Client: A glutamate on one of the target's helices stands out at this site, with leucines and a methionine close by. The target is ferrous iron transport protein A from Halodesulfurarchaeum, and the binder is a nanobody, numbered sequentially along its chain.

Target sequence: MGRKNITGKENGETRRGKRKRKRRRLNELGRKKRGRIKEIDDALREELGEMGIRSGKELVVQSKQPFNGPITITIGHSTTSLSQDHARRIYVATDDE

Starting nanobody: QVQLQESGGGLVQPGGSLRLSCAASGSIRSVKRTGWYRQTPGNQRELVATISFLGRIKYADSLKGRFTISRENAENTVYLQMNSLKPEDTAIYYCKYELLGDKSDTQDYWGQGTQVTVSS

Structure prediction before any mutation:
Amino acid sequence: MGRKNITGKENGETRRGKRKRKRRRLNELGRKKRGRIKEIDDALREELGEMGIRSGKELVVQSKQPFNGPITITIGHSTTSLSQDHARRIYVATDDE
Amino acid sequence: QVQLQESGGGLVQPGGSLRLSCAASGSIRSVKRTGWYRQTPGNQRELVATISFLGRIKYADSLKGRFTISRENAENTVYLQMNSLKPEDTAIYYCKYELLGDKSDTQDYWGQGTQVTVSS
């Protein structure tokens, strides 16, 4: 396991500088969470882009259906529902305080 | 695996209508786009209509309002309603599913085709 010595062998204090930024798949975000789209799988980029779902946009997870059902997101005033499999192909960064 | 079964083709008089159906079997949760294409002898397959997983629809320009694509999500079926048929619509019509793979690739599946013949 390379976690400790990625850069932590010296004094180990610099690895903690990336607070408040986590990169996650969209399907992993909880209800009401916000995220900024960072990357979209190439196969979906054009189709999602035509619907305003693009890198740099901020989204909110509006709802999630139980039992791995669809995830509904909002970007601005537009609302889109995605299956778990489509959502996992969208990567977002989240900021927590 | 995905298997596609087309139906609804046949012989029709000019001005008539046909409804094509394409039923997909298997797990169809990773669809990128589905659609209909057609082919006449000596030519390449040409786009007729597509519908994406987000519901975005595209038609070939030449079909302007005569054909309507739709889908039934619960049954993994895509339809092509063809109205005001003309002899030049005579072709083999193919259903296509474009599915997402695990590595951002696309896997294409084609039906066997159904003959549509518009005869005066």

How do they meet?

Consultant: The structures and the effect of every mutation come from prediction, not measurement. That glutamate, the target's Glu47, faces the nanobody's CDR2 and part of CDR1. CDR1 also reaches the target's Asp85 and His86, while CDR3 lies by its Asp41, Leu44 and Arg89.

Client: The first round changes the nanobody by Arg33His + Leu100Asp + Asp105Trp. Arg33 forms a salt bridge with the target's Glu47, Leu100 rests against its Leu44 and Arg89, and Asp105 grazes its Ala43. What happens?

Consultant: The modelled interface deteriorates sharply, and no reliable pose emerges. Histidine probably cannot keep the salt bridge, and aspartate puts charge beside a target leucine, but these effects cannot be separated.

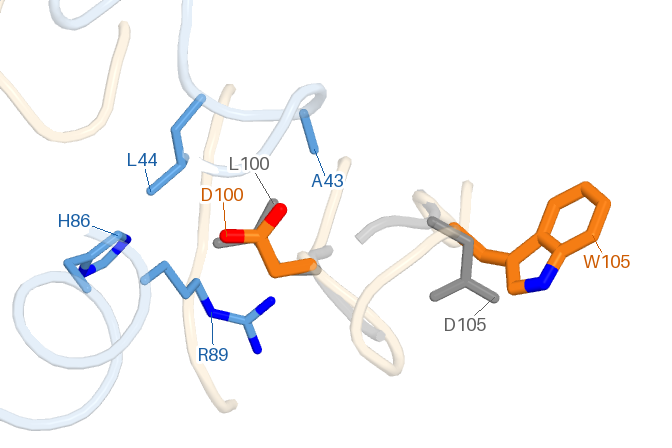
Leu100Asp + Asp105Trp laid onto the earlier pose near target Ala43, Leu44 and Arg89, with old side chains gray, new ones orange and target residues blue. Here and below, any dashes link polar atoms that lie close in one sampled model; the text follows the consensus of the predictions, so the two can differ.

Client: What about Ser30Ala + Ser52Thr? Ser30 in CDR1 hydrogen-bonds to target Asp85, and Ser52 in CDR2 to target Glu47.

Consultant: The modelled interface improves, making this the parent sequence, the one that further mutations build on. Ala30 sits against Asp85 without the hydrogen bond, while Thr52 keeps its bond to Glu47. Threonine's extra methyl may steady the loop, though either mutation could be responsible.

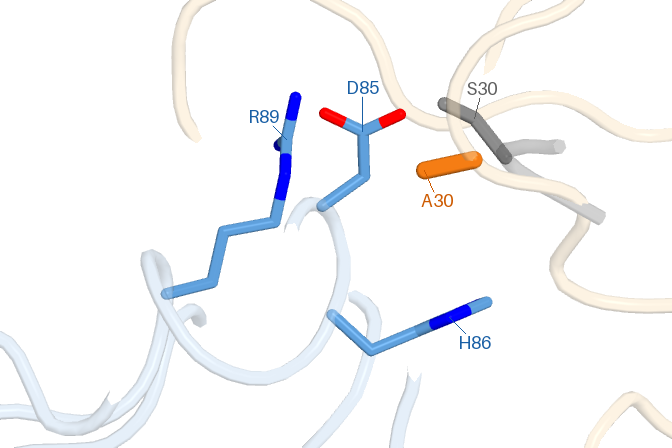
Ser30Ala beside target Asp85, His86 and Arg89.

Client: And Arg29Ser + Gln107Ile? Arg29 lies near the like charges of target Arg88 and Arg89, and Gln107 has no stable target contact.

Consultant: The prediction is essentially unchanged, so the parent stays. Ser29 only brushes Asp85 and Ile107 makes no lasting contact. Removing the repulsion seems insufficient here.

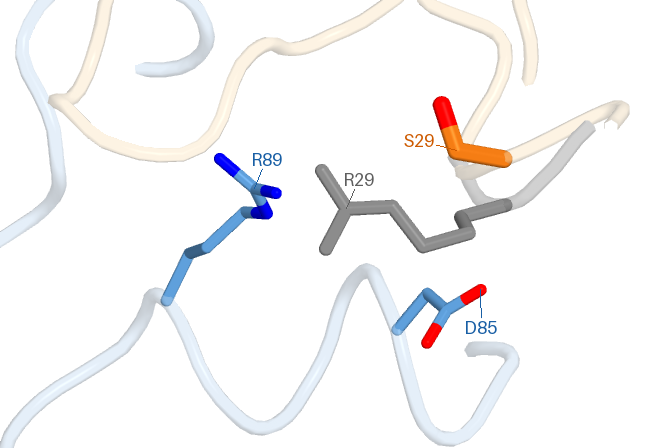
Arg29Ser near target Asp85 and Arg89.

Client: Take Val31Leu + Thr52Ser + Arg56Leu + Leu100Val. Val31 makes a backbone hydrogen bond to target His86. Thr52 bonds to target Glu47, Arg56 pairs with that glutamate and touches target Glu50, and Leu100 contacts target Leu44 and Arg89.

Consultant: The modelled interface holds about level, and the parent is kept. Leu31 retains the backbone bond, Val100 adds target Ala43 to its contacts, and Leu56 lies against target Glu50 and Met51. Ser52 hardly reaches Glu47, but the nanobody's Arg33 gains a salt bridge there, perhaps offsetting the losses.

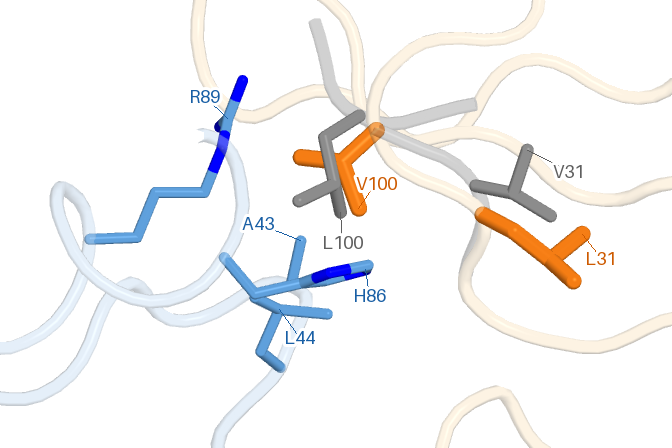
Leu100Val + Val31Leu with target Ala43, Leu44, His86 and Arg89.

Client: How does Thr52Asn + Leu54Phe fare? Thr52 bonds to target Glu47, and Leu54 nestles against target Glu47, Leu48 and Met51.

Consultant: It is expected to hurt badly, with no dependable pose. A rigid ring may not fit where leucine does, although this round cannot clear the asparagine.

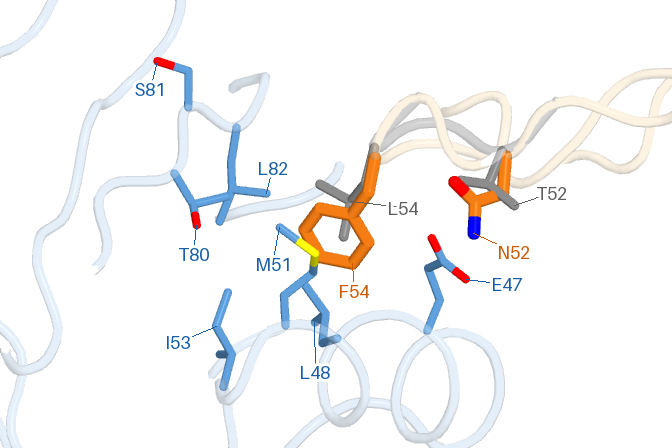
Leu54Phe + Thr52Asn laid onto the earlier pose near target Glu47, Leu48 and Met51.

Client: Next is Arg29Lys + Leu54Arg + Gly101Gln. Arg29 is near the target's arginines, Leu54 touches its Leu48 and Met51, and Gly101 in CDR3 makes a backbone bond to its Arg89.

Consultant: The modelled interface deteriorates severely, leaving the placement uncertain. Arg54 would bring charge into a greasy patch, and Gln101 might distort a turn that needs glycine's flexibility.

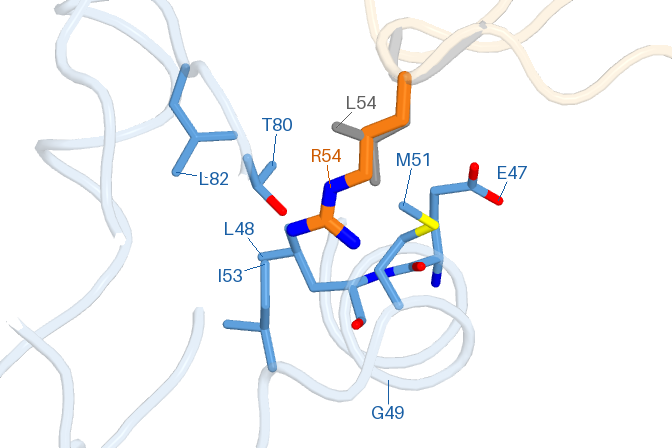
Leu54Arg laid onto the earlier pose beside target Glu47, Leu48 and Met51.

Client: What of Ala30Ser + Thr52Ser + Phe53Trp + Thr106Ser? Ala30 touches target Asp85, Thr52 bonds to target Glu47, and Thr106 skims target Ala43. Phe53 sits among the target's Leu44, Glu47, Leu48 and His86.

Consultant: This is expected to hurt greatly, and no trustworthy pose results. The starting design has serines at 30 and 52 and still docks, so suspicion falls on tryptophan, which may be too large for that space.

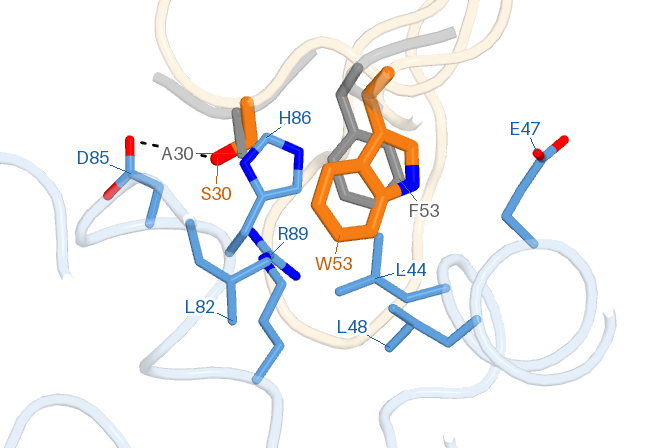
Phe53Trp + Ala30Ser with target Leu44, Leu48, Asp85 and His86.

Client: Consider Ala30Lys + Arg56Tyr + Leu100Asp + Asp102Glu. Ala30 meets target Asp85, Arg56 pairs with target Glu47, Leu100 covers target Leu44, and Asp102 has no regular partner.

Consultant: The modelled interface deteriorates steeply, without a settled pose. Tyrosine gives up a salt bridge, and Asp100 again accompanies a large loss, plausibly because it suits the target's leucine poorly.

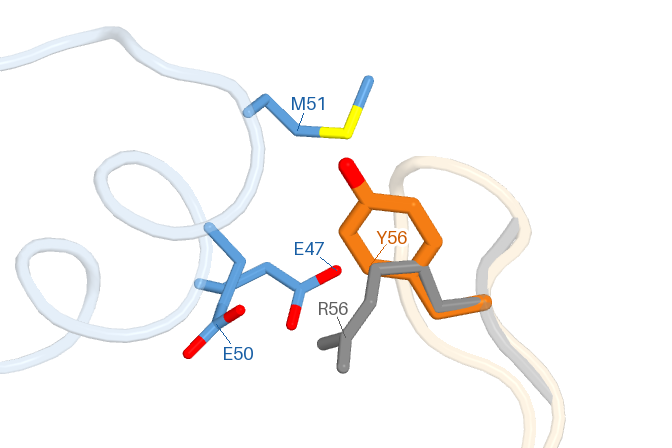
Arg56Tyr laid onto the earlier pose by target Glu47, Glu50 and Met51.

Client: And Ala30Ser + Thr52Ser + Gln107Tyr? Ala30 and Thr52 contact target Asp85 and Glu47 respectively, while Gln107 has no steady contact.

Consultant: The combination is expected to hurt. Both serines hydrogen-bond to those partners, Tyr107 finds none, and the nanobody's Lys103 gains a backbone bond to target Arg89. The contacts don't explain the decline, but it fits with undoing the earlier gain.

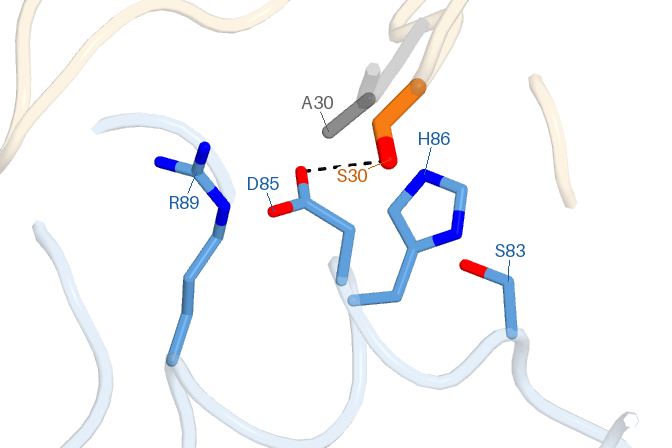
Ala30Ser near target Ser83, Asp85 and His86.

Client: What about Thr52Ser + Phe53Tyr + Leu54Thr, all in CDR2? All three original residues touch target Glu47. Phe53 and Leu54 share target Leu48, and Leu54 also reaches target Met51.

Consultant: The modelled interface deteriorates markedly. Tyr53 adds a hydrogen bond to the backbone of target Leu44, and Ser52 and Thr54 both bond to Glu47. However, Thr54 no longer reaches Leu48, and the nanobody's Lys32 loses its bond to target Ala43. New polar bonds apparently do not repay the lost hydrophobic fit.

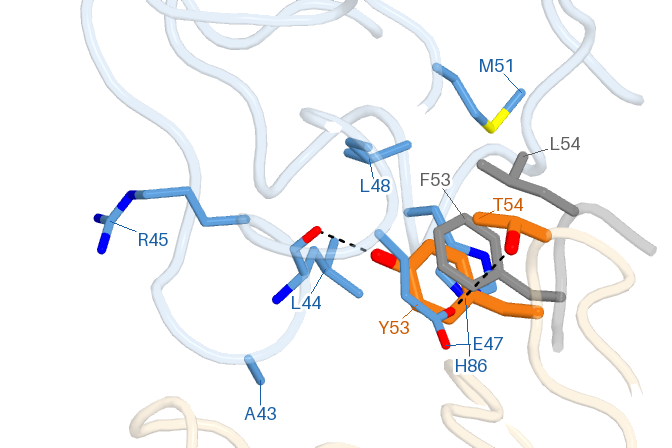
Phe53Tyr + Leu54Thr against target Leu44, Glu47, Leu48 and Met51.

Client: Now Arg29Leu + Val31Tyr + Phe53Asp + Arg56Ser. Arg29 neighbors the target's arginines, Val31 bonds to its His86, Phe53 lies against its leucines, and Arg56 pairs with its Glu47.

Consultant: A large deterioration is predicted, with no credible pose. Asp53 is a likely contributor, replacing a hydrophobic ring with a negative charge beside Glu47 just as Arg56's positive charge disappears.

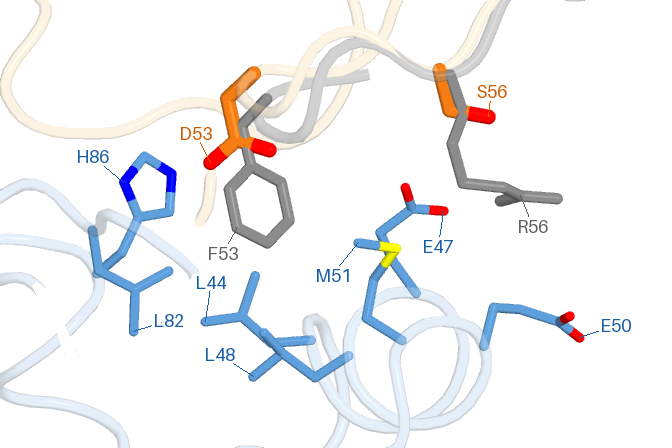
Phe53Asp + Arg56Ser laid onto the earlier pose near target Leu44, Glu47, Leu48 and Glu50.

Client: How about Lys32Tyr + Arg56Asn + Asp105Val? Lys32 hydrogen-bonds to the backbone of target Ala43, Arg56 contacts target Glu47 and Glu50, and Asp105 just reaches Ala43.

Consultant: These are expected to hurt considerably, and the pose becomes unreliable. Losing positive charge beside an acidic helix may be the cause. Since Leu56 is tolerated in an earlier combination, Lys32 may matter more.

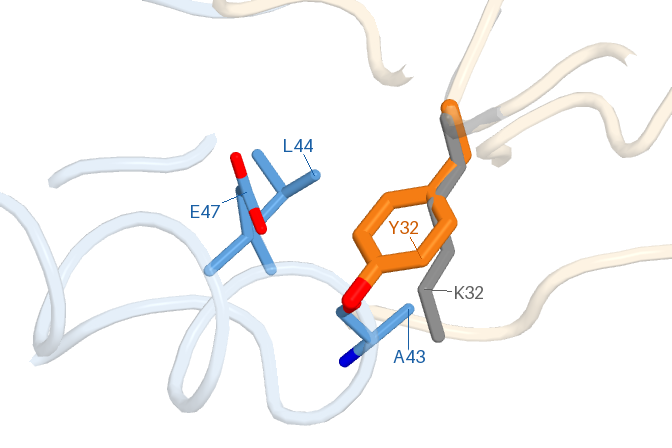
Lys32Tyr laid onto the earlier pose by target Ala43, Leu44 and Glu47.

Client: What does Ile28Thr + Arg29Ser + Ala30Ser + Thr52Asn do? Ile28 has no stable contact, Arg29 is near target Arg88 and Arg89, Ala30 touches target Asp85, and Thr52 bonds to target Glu47.

Consultant: The modelled interface improves, and this becomes the parent sequence. Ser29 now hydrogen-bonds to Asp85 and makes a backbone bond to target Ser83, while Ser30 rests on Asp85 and Thr28 stays free. Asn52 scarcely touches Glu47, but the nanobody's Arg33 gains a salt bridge to it, and Phe53 reaches target Leu82. Ser29 brings no gain earlier, so its neighbors may help position it here. Tolerance of Asn52 also points toward Phe54 as the problem in their joint round.

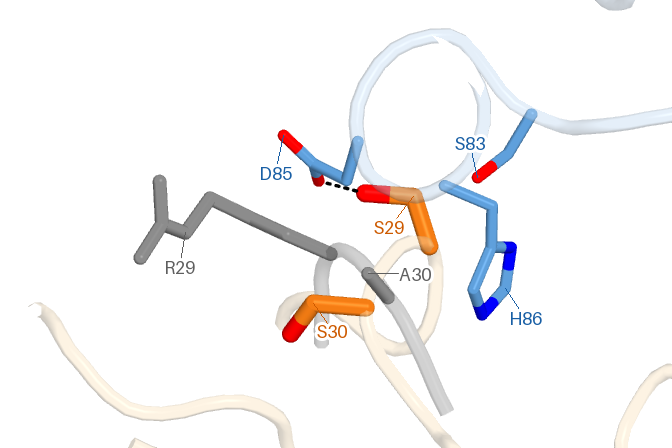
Arg29Ser + Ala30Ser, with the old binder laid onto the new pose, beside target Ser83, Asp85 and His86.

Client: And Ser29Arg + Leu100Tyr + Lys103Glu? Ser29 bonds to target Ser83 and Asp85, Leu100 contacts target Leu44 and Arg89, and Lys103 makes a backbone bond to that arginine.

Consultant: The modelled interface deteriorates heavily, with no clear pose. Arg29 brings back like charge and Tyr100 may crowd its site. Earlier parents dock with Arg29, so it is probably not the whole explanation.

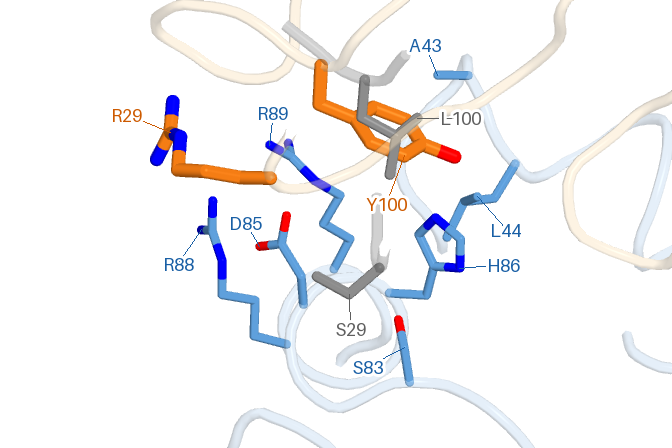
Leu100Tyr + Ser29Arg with target Leu44, Asp85, Arg88 and Arg89.

Client: What about Thr34Met + Asp105Asn + Gln107Ile? Thr34 and Gln107 lack steady target contacts, and Asp105 grazes target Ala43.

Consultant: The set is expected to help and is carried forward as the parent sequence. Asn105 still only grazes Ala43 and the others remain uninvolved, so their contacts don't explain the gain. Better loop support, or less negative charge near the target's acidic residues, is possible.

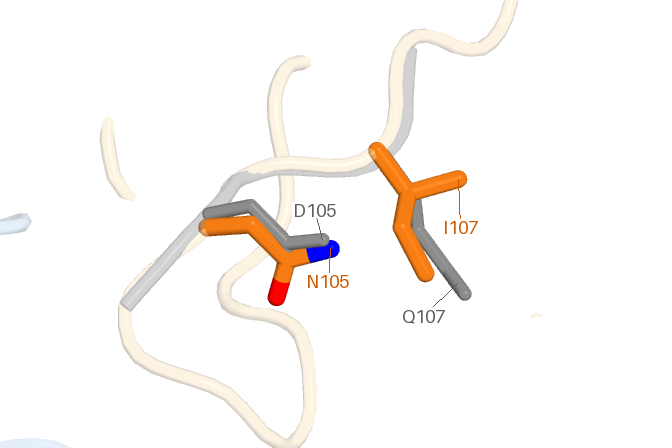
Asp105Asn + Gln107Ile, with no target residue close enough to draw.

Client: Then Ser29Arg + Lys32Tyr + Phe53Leu + Asn105Pro? Ser29 bonds to target Ser83 and Asp85, and Lys32 to target Ala43 while pairing with target Glu47. Phe53 lies among target Leu44, Leu48 and His86, and Asn105 brushes Ala43.

Consultant: This is expected to hurt substantially, and no convincing pose remains. Tyr32 would forfeit the salt bridge, Leu53 may underfill the ring's space, and proline could bend CDR3. None is isolated.

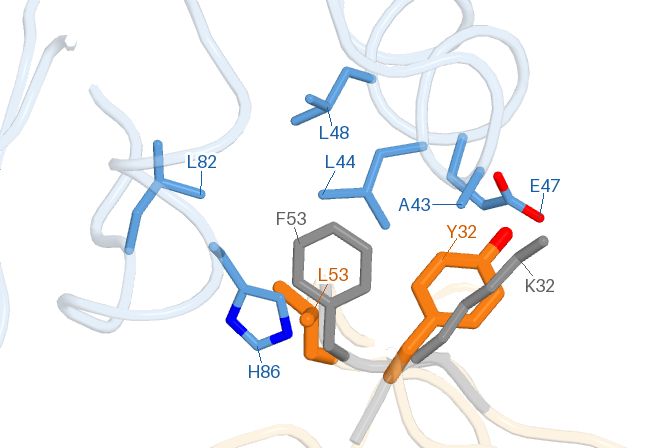
Phe53Leu + Lys32Tyr laid onto the earlier pose near target Ala43, Leu44, Glu47 and Leu48.

Client: Which design comes out best overall?

Consultant: The parent sequence carrying Ile28Thr + Arg29Ser + Thr34Met + Ser52Asn + Asp105Asn + Gln107Ile relative to the start. Its modelled interface is much improved and confidently placed.

Final nanobody: QVQLQESGGGLVQPGGSLRLSCAASGSTSSVKRMGWYRQTPGNQRELVATINFLGRIKYADSLKGRFTISRENAENTVYLQMNSLKPEDTAIYYCKYELLGDKSNTIDYWGQGTQVTVSS

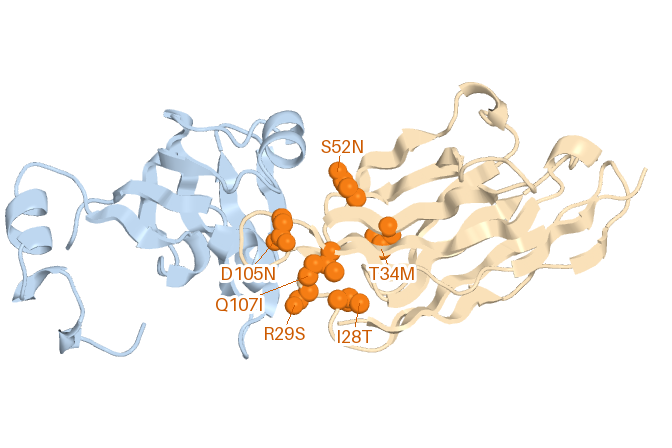
The whole final complex, with the target pale blue, the binder pale orange and side chains that differ from the start as orange spheres.

Client: So what does this target want from a binder?

Consultant: The predictions favor a closely fitted hydrophobic center, with the nanobody's Phe53 and Leu54 against target Leu44, Leu48 and Met51, and a modest aliphatic residue at 100 over target Leu44 and Arg89. Around it they favor positive side chains, with Lys32 and Arg33 meeting target Glu47 and the more replaceable Arg56 meeting target Glu50. Small residues at nanobody positions 29 and 30 suit target Ser83 and Asp85, while backbone bonds from Val31 and Gly101 hold target His86 and Arg89. Position 52 accepts several small polar residues.

Although the evidence comes from combined mutations, the predictions argue against charge, added polarity or extra bulk at nanobody positions 53 and 54, aspartate or tyrosine at 100, and tyrosine in place of Lys32.